# A nanobody against a DUF2605 domain-containing protein

Target, the DUF2605 domain-containing protein from Cyanophyceae: MNNSELLKQVLDPLLEDYHYWFDRSQELLESGPLEVISAADQSQLLAQVRDAQAELRAAESLYRLSENEVGIDPKLMAKWHRLLMACADLGLKYRQHRYPAE

Starting design, a nanobody (both chains numbered sequentially from 1): QVQLVESGGGLVQAGGSLRLSCAASGSVSRIDDMGWYRQAPGKERELVAAINSNSPLTYYADSVKGRFTISRDNAKNTVYLQMNSLKPEDTAVYYCAAYTLRTDDQYWGQGTQVTVSS

Folding the sequences together gives this model.
Amino acid sequence: MNNSELLKQVLDPLLEDYHYWFDRSQELLESGPLEVISAADQSQLLAQVRDAQAELRAAESLYRLSENEVGIDPKLMAKWHRLLMACADLGLKYRQHRYPAE
Amino acid sequence: QVQLVESGGGLVQAGGSLRLSCAASGSVSRIDDMGWYRQAPGKERELVAAINSNSPLTYYADSVKGRFTISRDNAKNTVYLQMNSLKPEDTAVYYCAAYTLRTDDQYWGQGTQVTVSS
């Protein structure tokens, strides 16, 4: 298996997941005040998600221009993972607030 | 549809410099990255340098770091490769390439010969 085939096996599923979950996070953060987080913190988190989406597009386009030979910086992916973890935690808190246990 | 026109290749002695230009025309607003590949006789082509259209992200192959600089003039839709401290192993045909992420399309220029004599 050559380098580009190995990177495709690892990166293509990750890129699909990053796009999907950042898109879901953006939709949640844009849906209105969530109330489980301050308006200022919500606005800052939304800005971080939008910045990550731009970073993702730039890194992906280089990966594709290189015909899948140039990978993505692991430090950048770690940053995206931490951001998605924060968004997932917020999503859980929001659902618990909106649909409390009976 | 994107068209790429390269210029600036030629013959130069080792230690010399050349500047390559690649002008893009057509659907240029859709270009996400532009870069330079090179191919020497009997070798596979390699990506030498790339620059993102909308961010400061750049890429350089290890063999050219510190010697080559890629830059972009957005007003002219033109990308430049400044090649300094040239070596005989830099001898190749240099191709401009552009990538559009939304359509998954890669476009190529005609190529320009760079020959570095010892």
């Amino acid at each position: 298996m050559n380098n580009s085939e190995l990177l495709k096996q690892v990166l293509d599923p990750l890129l699909e997941d990053y796009h999907y979950w950042f898109d879901r996070s953006q939709e949640l953060l844009e849906s209105g005040p969530l109330e489980v987080i301050s308006a200022a913190d919500q606005s800052q988190l939304l800005a971080q998600v939008r910045d990550a989406q731009a970073e993702l597009r730039a890194a992906e386009s280089l990966y594709r221009l290189s015909e899948n030979e140039v990978g993505i910086d692991p430090k950048l992916m770690a940053k995206w993972h931490r951001l998605l973890m924060a968004c997932a935690d917020l999503g859980l808190k929001y659902r618990q607030h909106r649909y409390p246990a009976e | 549809q994107v068209q790429l026109v390269e210029s600036g290749g030629g013959l130069v002695q080792a230690g010399g410099s050349l500047r390559l230009s690649c002008a893009a025309s057509g659907s240029v607003s859709r270009i996400d990255d532009m870069g330079w590949y090179r191919q020497a006789p009997g070798k596979e082509r390699e990506l030498v340098a790339a620059i993102n259209s909308n961010s400061p992200l750049t890429y350089y192959a290890d063999s050219v770091k510190g010697r080559f600089t890629i830059s972009r003039d957005n007003a002219k839709n033109t990308v430049y490769l400044q090649m300094n401290s040239l070596k005989p192993e830099d001898t190749a045909v240099y191709y401009c390439a552009a990538y559009t992420l939304r359509t998954d399309d890669q476009y190529w220029g005609q190529g320009t010969q760079v020959t570095v004599s010892s």

The structures and the effect of each mutation are all inferred from how a structure prediction model rates the interface; nothing here is measured.

## CDR1 and CDR3 around target L65

Step 1 is G35Y, in the binder's CDR1. G35 has no side chain and only grazes the target's L65. The variant ranks far worse than the starting design, which stays the working design. The model no longer settles on a placement for the binder, so there are no new contacts to read. A likely reason is size: a large aromatic ring has to fit where there was almost nothing.

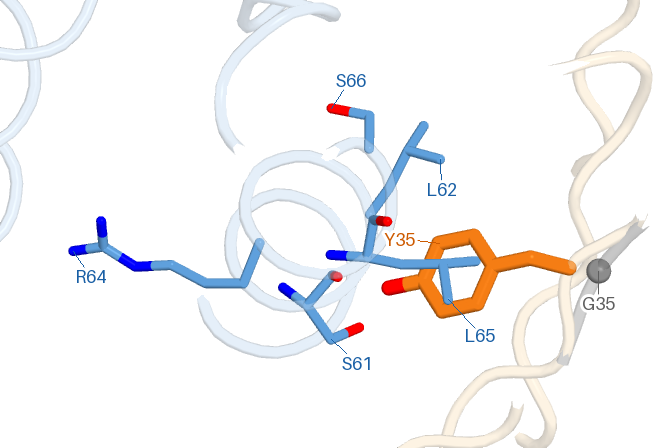
G35Y laid onto the earlier design's pose, with the old side chain in gray, the new one in orange and target residues S61, L62, R64, L65 and S66 in blue. Here and below, any dashes link polar atoms that lie close in one sampled model; the description keeps to bonds found in a majority of the models.

Step 2 is Q106R, in CDR3. The side chain of Q106 lies against target L65 and hydrogen-bonds to that residue's backbone. The mutation ranks level with the working design, which is kept. R106 hydrogen-bonds to the backbone of target R64 instead and rests against target E67. The opposite charge of E67 probably helps to offset the contacts lost at L65.

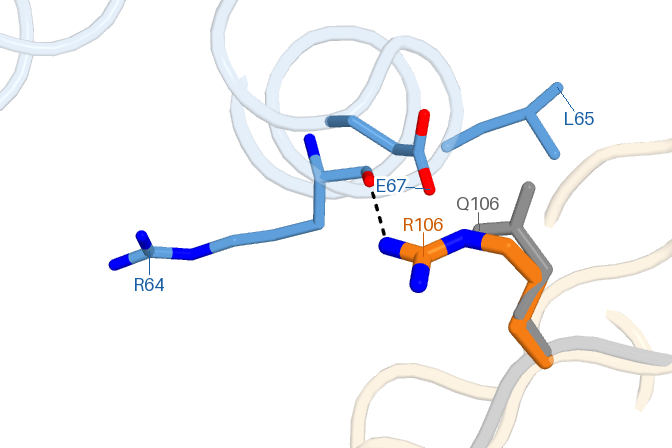
Q106R, shown with target residues R64, L65 and E67.

Step 3 is Y99L, also in CDR3. Y99 sits against three target residues: S61, R64 and L65. With leucine there, the design is a far poorer predicted binder, and the working design is unchanged. The model loses its confident placement. Leucine is greasy but smaller, with neither ring nor hydroxyl, and probably fills this spot less well.

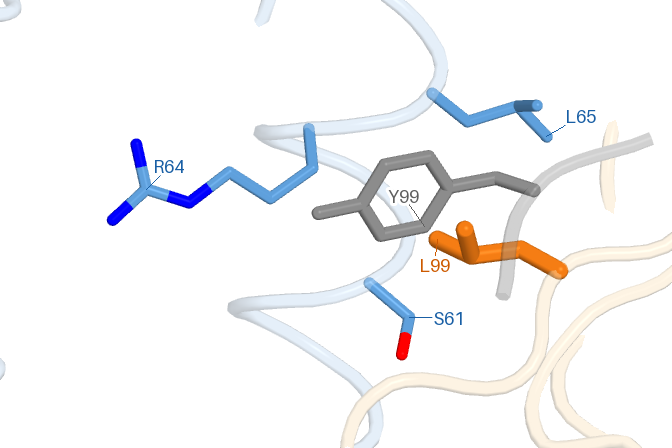
Y99L, shown with target residues S61, R64 and L65.

Step 4 is A98E, next to Y99 in the chain. A98 makes only slight contact with target L65. The variant ranks far worse and is dropped. No dependable interface is predicted for it. Glutamate is both larger and charged, a poor match for a close approach to a leucine, though this single mutation can't say which property matters more.

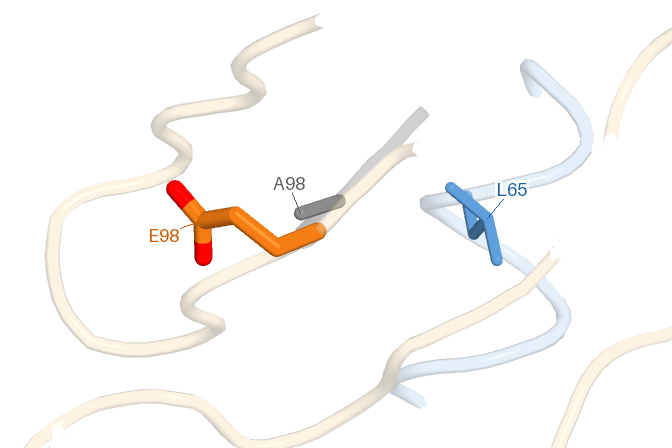
A98E, shown with target residue L65.

Step 5 is Y99D, which returns to the tyrosine that covers target S61, R64 and L65. It too ranks far worse, and the starting design remains the working design. Again the model finds no pose it trusts. Aspartate could in principle attract the positive R64, but it is short and has no ring to cover L65, which probably costs more.

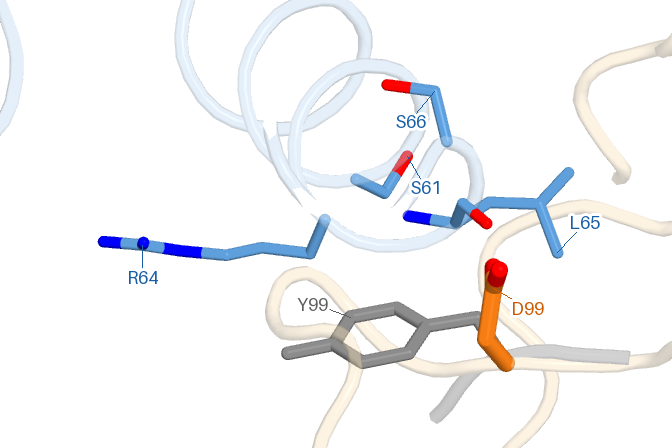
Y99D laid onto the earlier design's pose, with target residues S61, R64, L65 and S66.

## CDR1 and CDR2 over target L62

Step 6 is D33F, in CDR1. D33 hydrogen-bonds to target S61 and to the backbone of target L62, and it also lies against S61 and L65. Phenylalanine makes a far poorer predicted binder, so D33 stays. The predicted complex loses its definition. Phenylalanine's side chain can't form those hydrogen bonds and is much bulkier, and either change could be to blame.

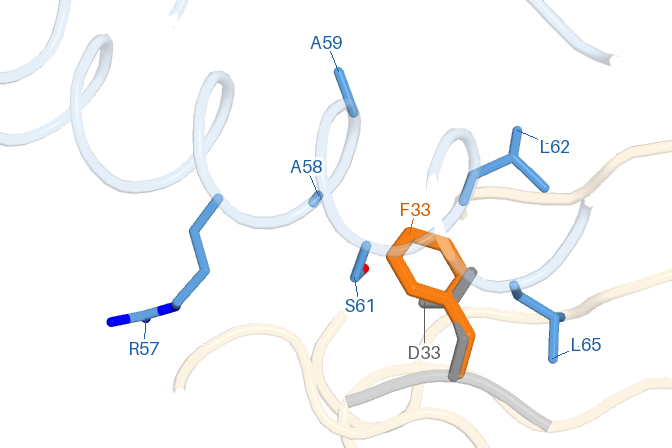
D33F laid onto the earlier design's pose, with target residues R57, A58, A59, S61, L62 and L65.

Step 7 is Y59W, in CDR2. Y59 rests against target L62 and V70. The swap of one aromatic residue for another ranks far worse, and the working design stands. No confident arrangement replaces the old one. Tryptophan is larger than tyrosine, so a shortage of room is the simplest guess, but there are no contacts to confirm it.

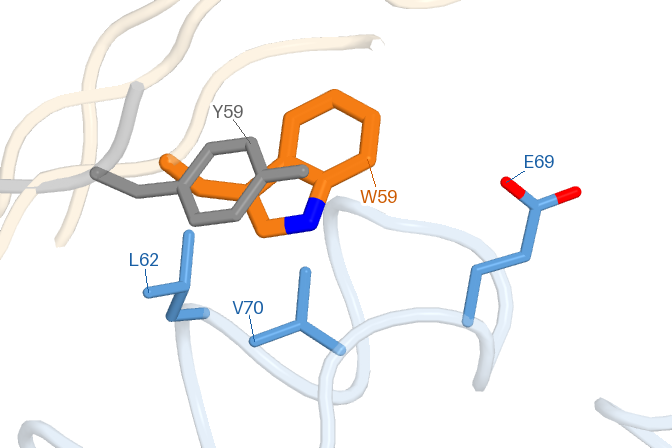
Y59W, shown with target residues L62, E69 and V70.

Step 8 is A50K, at the start of CDR2. A50 is small and just brushes target L62 and L65. The lysine variant ranks far worse and is not carried forward. The model can't place it with confidence. A long, positively charged chain is probably unwelcome where a methyl group sits close to two leucines.

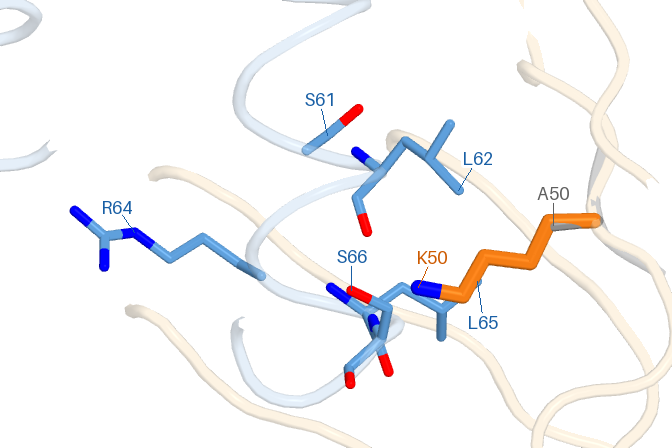
A50K laid onto the earlier design's pose, with target residues S61, L62, R64, L65 and S66.

## CDR3 from its base to its tip

Step 9 is A97G, at the base of CDR3. A97 has only a light touch on target L65. The variant ranks worse, and the working design keeps its alanine. G97 has no lasting contact with the target, and the effects spread: Y37 loses its hydrogen bond to the backbone of L65, R45 its salt bridge with E67, and Y59 its contact with L62. D33 gains contact with L62, and L101 with S61 and R64. Glycine is more flexible than alanine, which may let the loop shift.

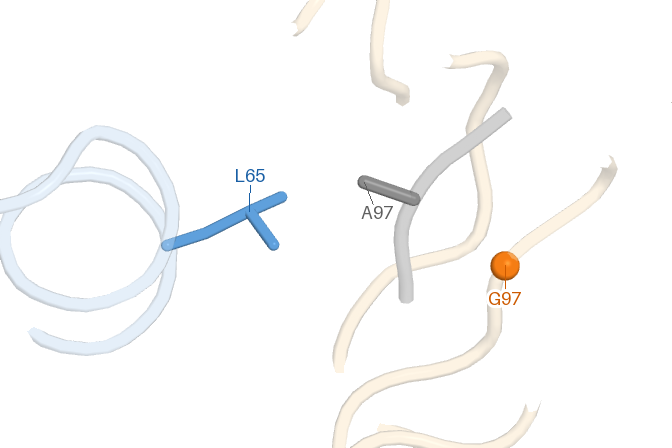
A97G, shown with target residue L65.

Step 10 is Y99G, which removes the whole side chain that lies on target S61, R64 and L65. It is a far poorer predicted binder, and the working design is still the starting one. No trustworthy pose remains. The plain inference is that the surface Y99 covered is left empty.

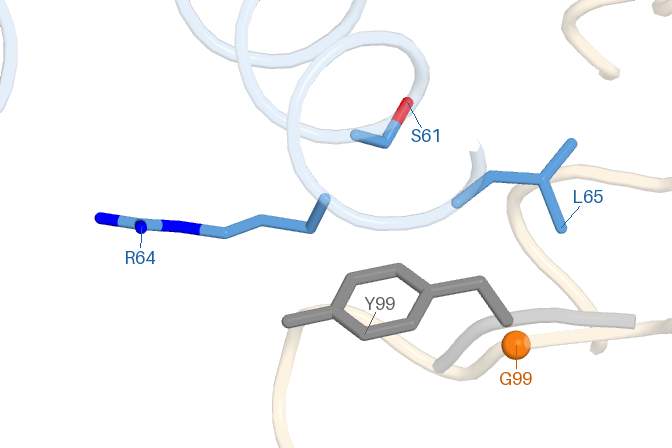
Y99G laid onto the earlier design's pose, with target residues S61, R64 and L65.

Step 11 is R102A, near the tip of CDR3. R102 sits close to target R57, which carries the same positive charge. The mutation ranks better than the starting design and becomes the new working design. A102 itself has no steady contact with the target, while its neighbor L101 now also touches S61. Relief from the repulsion between two like charges is the likely reason.

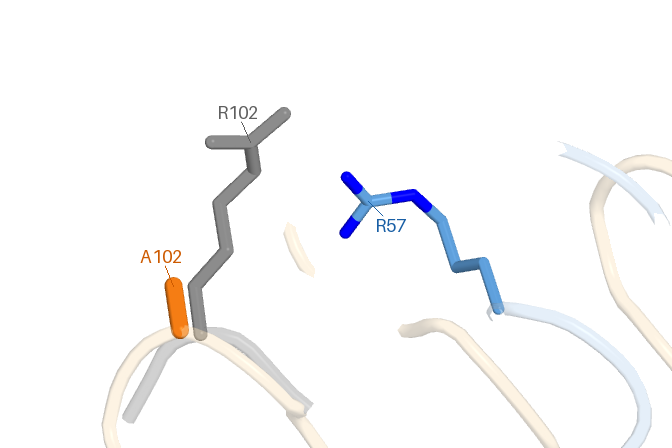
R102A, shown with target residue R57.

Step 12 is Y99L once more, now on the design that carries R102A. Y99 still covers target S61, R64 and L65. Leucine ranks worse here as well, so tyrosine is kept. This time the model does place the binder: L99 reaches the same three residues, and D32 gains a salt bridge with target R57. Since the list of contacts doesn't shrink, the loss probably lies in their quality, with a smaller side chain and no ring.

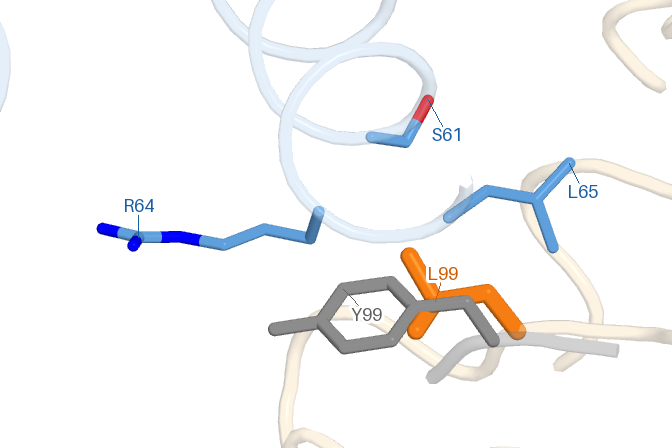
Y99L in the design carrying R102A, shown with target residues S61, R64 and L65.

Step 13 is L101M. L101 lies against target R57, E60 and S61. The variant ranks about the same, and the working design keeps leucine. M101 touches the same three residues, and the salt bridge between D32 and target R57 appears again, with no visible benefit. Both side chains are hydrophobic and similar in size, which fits the even result.

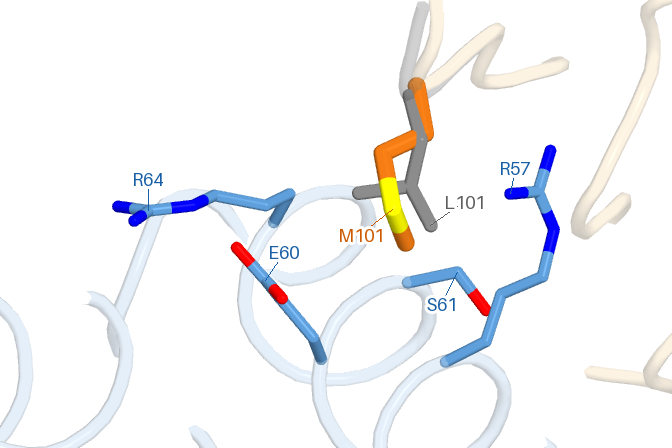
L101M, shown with target residues R57, E60, S61 and R64.

## CDR1 beside target S61

Step 14 is D33T. In the working design, D33 hydrogen-bonds to target S61 and to the backbone of L62, and rests against S61 and L65. Threonine is a better predicted binder, and D33T joins R102A in the working design. T33 keeps the hydrogen bond to S61 and the contacts with S61 and L65, but gives up the bond to L62. Nearby, D32 now touches S61, and L57 touches L62. Threonine is small and can still hydrogen-bond, but it brings no charge close to L65, which may be the gain.

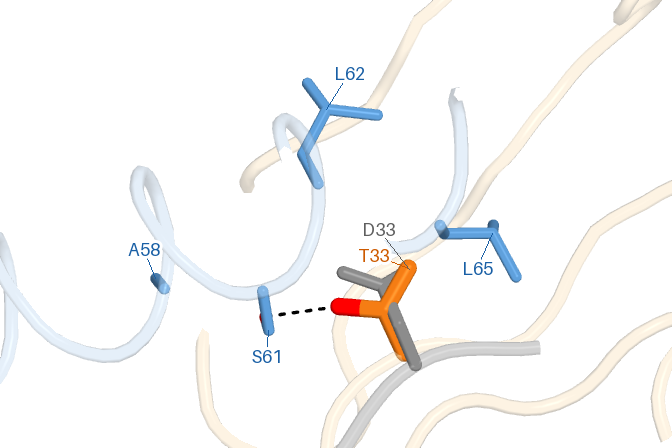
D33T, shown with target residues A58, S61, L62 and L65.

## CDR2 and CDR1 toward target A58

Step 15 is S55T, in CDR2. S55 is barely in reach of target A58. The mutation makes no real difference to the ranking, and serine stays. T55 does lie against A58, presumably through its extra methyl group, but so small a contact seems to add little.

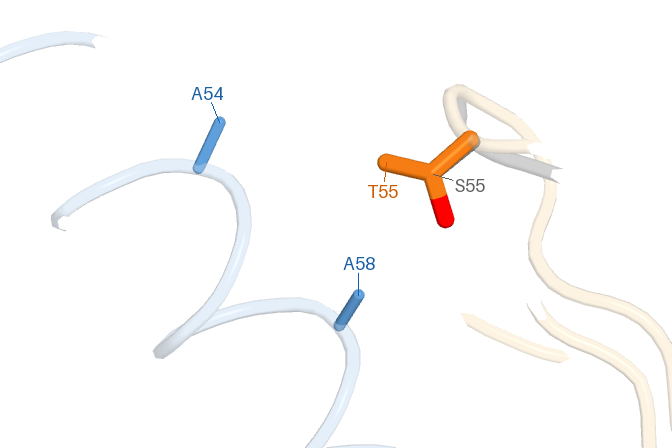
S55T, shown with target residues A54 and A58.

Step 16 is V28T, in CDR1. V28 has no steady contact with the target. The variant ranks level with the working design, which is kept. T28 doesn't touch the target either, so a neutral result is what the structure would suggest.

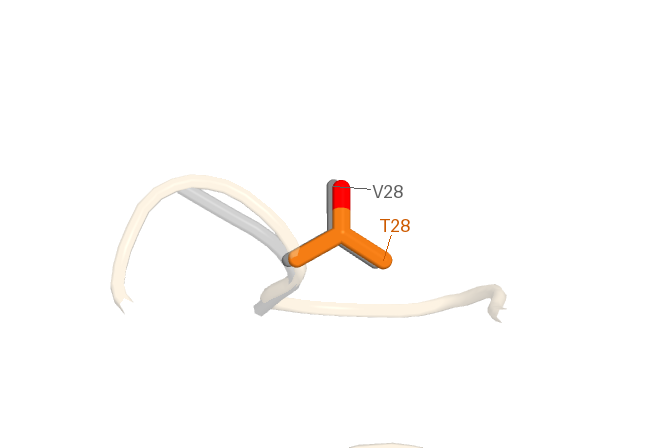
V28T, at a position with no target residue close enough to be drawn.

## CDR3 away from and against the target

Step 17 is D104N. D104 is another residue without steady target contact. Its replacement ranks about the same and is not adopted. N104 makes no contact of its own, though D32 and Y99 both lose their touch on target S61. The contacts don't explain why that loss carries no predicted cost.

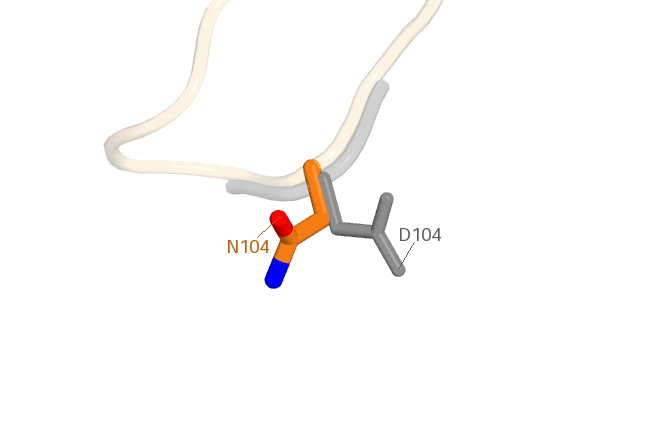
D104N, at a position with no target residue close enough to be drawn.

Step 18 is Q106L. Q106 hydrogen-bonds to the backbone of target L65 and lies against the same residue. Leucine ranks on a par with it, and the working design keeps glutamine. L106 loses the hydrogen bond but rests against L65 and E67. Its greasy contact with L65 may make up for the missing bond.

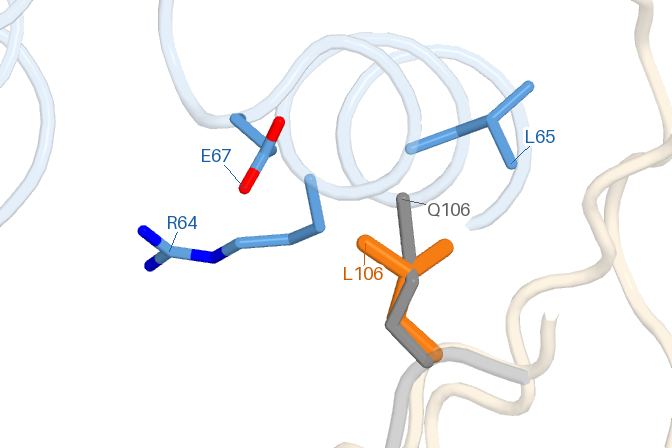
Q106L, shown with target residues R64, L65 and E67.

## CDR2 over target A58 and L62

Step 19 is L57M. L57 lies against target A58 and L62. The outcome is again a tie, and leucine stays. M57 keeps both contacts and adds A59. Methionine is hydrophobic too, so the character of the patch hardly changes.

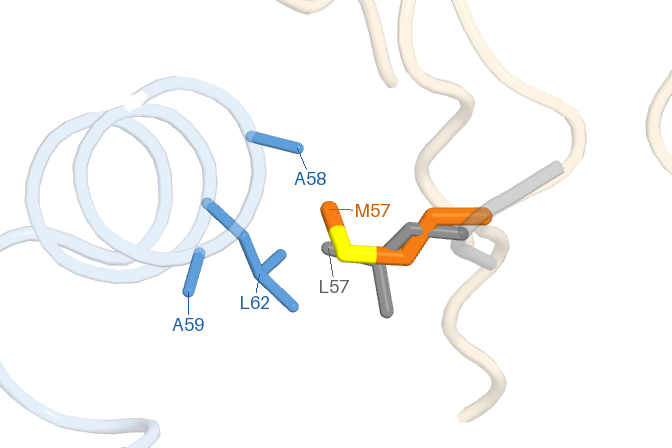
L57M, shown with target residues A58, A59 and L62.

The best design is therefore the start with D33T + R102A, which ranks far better than the starting design: QVQLVESGGGLVQAGGSLRLSCAASGSVSRIDTMGWYRQAPGKERELVAAINSNSPLTYYADSVKGRFTISRDNAKNTVYLQMNSLKPEDTAVYYCAAYTLATDDQYWGQGTQVTVSS

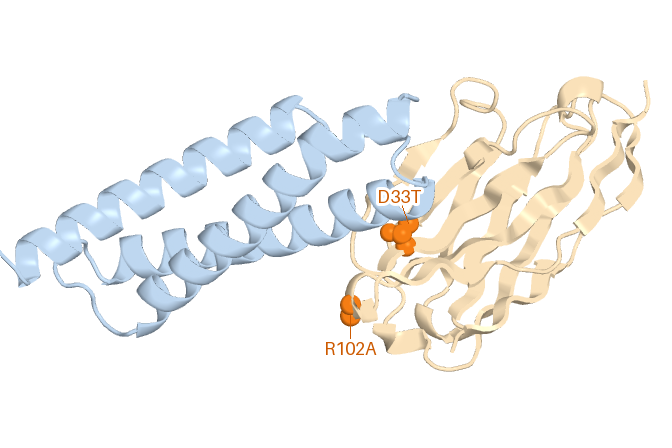
The whole final complex, with the target in pale blue, the binder in pale orange and the side chains that differ from the start, T33 and A102, as orange spheres.

## What this target wants from a binder

The predictions favor a binder that covers target S61, L62 and L65 closely. Position 99 carries much of this: tyrosine outranks leucine, aspartate and glycine, so a large aromatic side chain is the safest choice. Position 33 favors a small, uncharged side chain that can hydrogen-bond to S61. Aspartate works less well there, and phenylalanine fares far worse.

Positions 57 and 101 suit hydrophobic side chains, with leucine and methionine about equal. Position 59 favors tyrosine over tryptophan. Position 106 is tolerant, since glutamine, arginine and leucine rank alike. Y37, R45, L47 and N52 also touch the target in the final design, but they were never changed, so their importance is untested.

Two things are best avoided. One is bulk where the binder runs close to the target: G35, A50 and A98 each fared far worse with a larger residue, though at 50 and 98 charge came along with size. At 97, even trimming alanine to glycine ranks worse. The other is positive charge near target R57, where replacing R102 with alanine helped.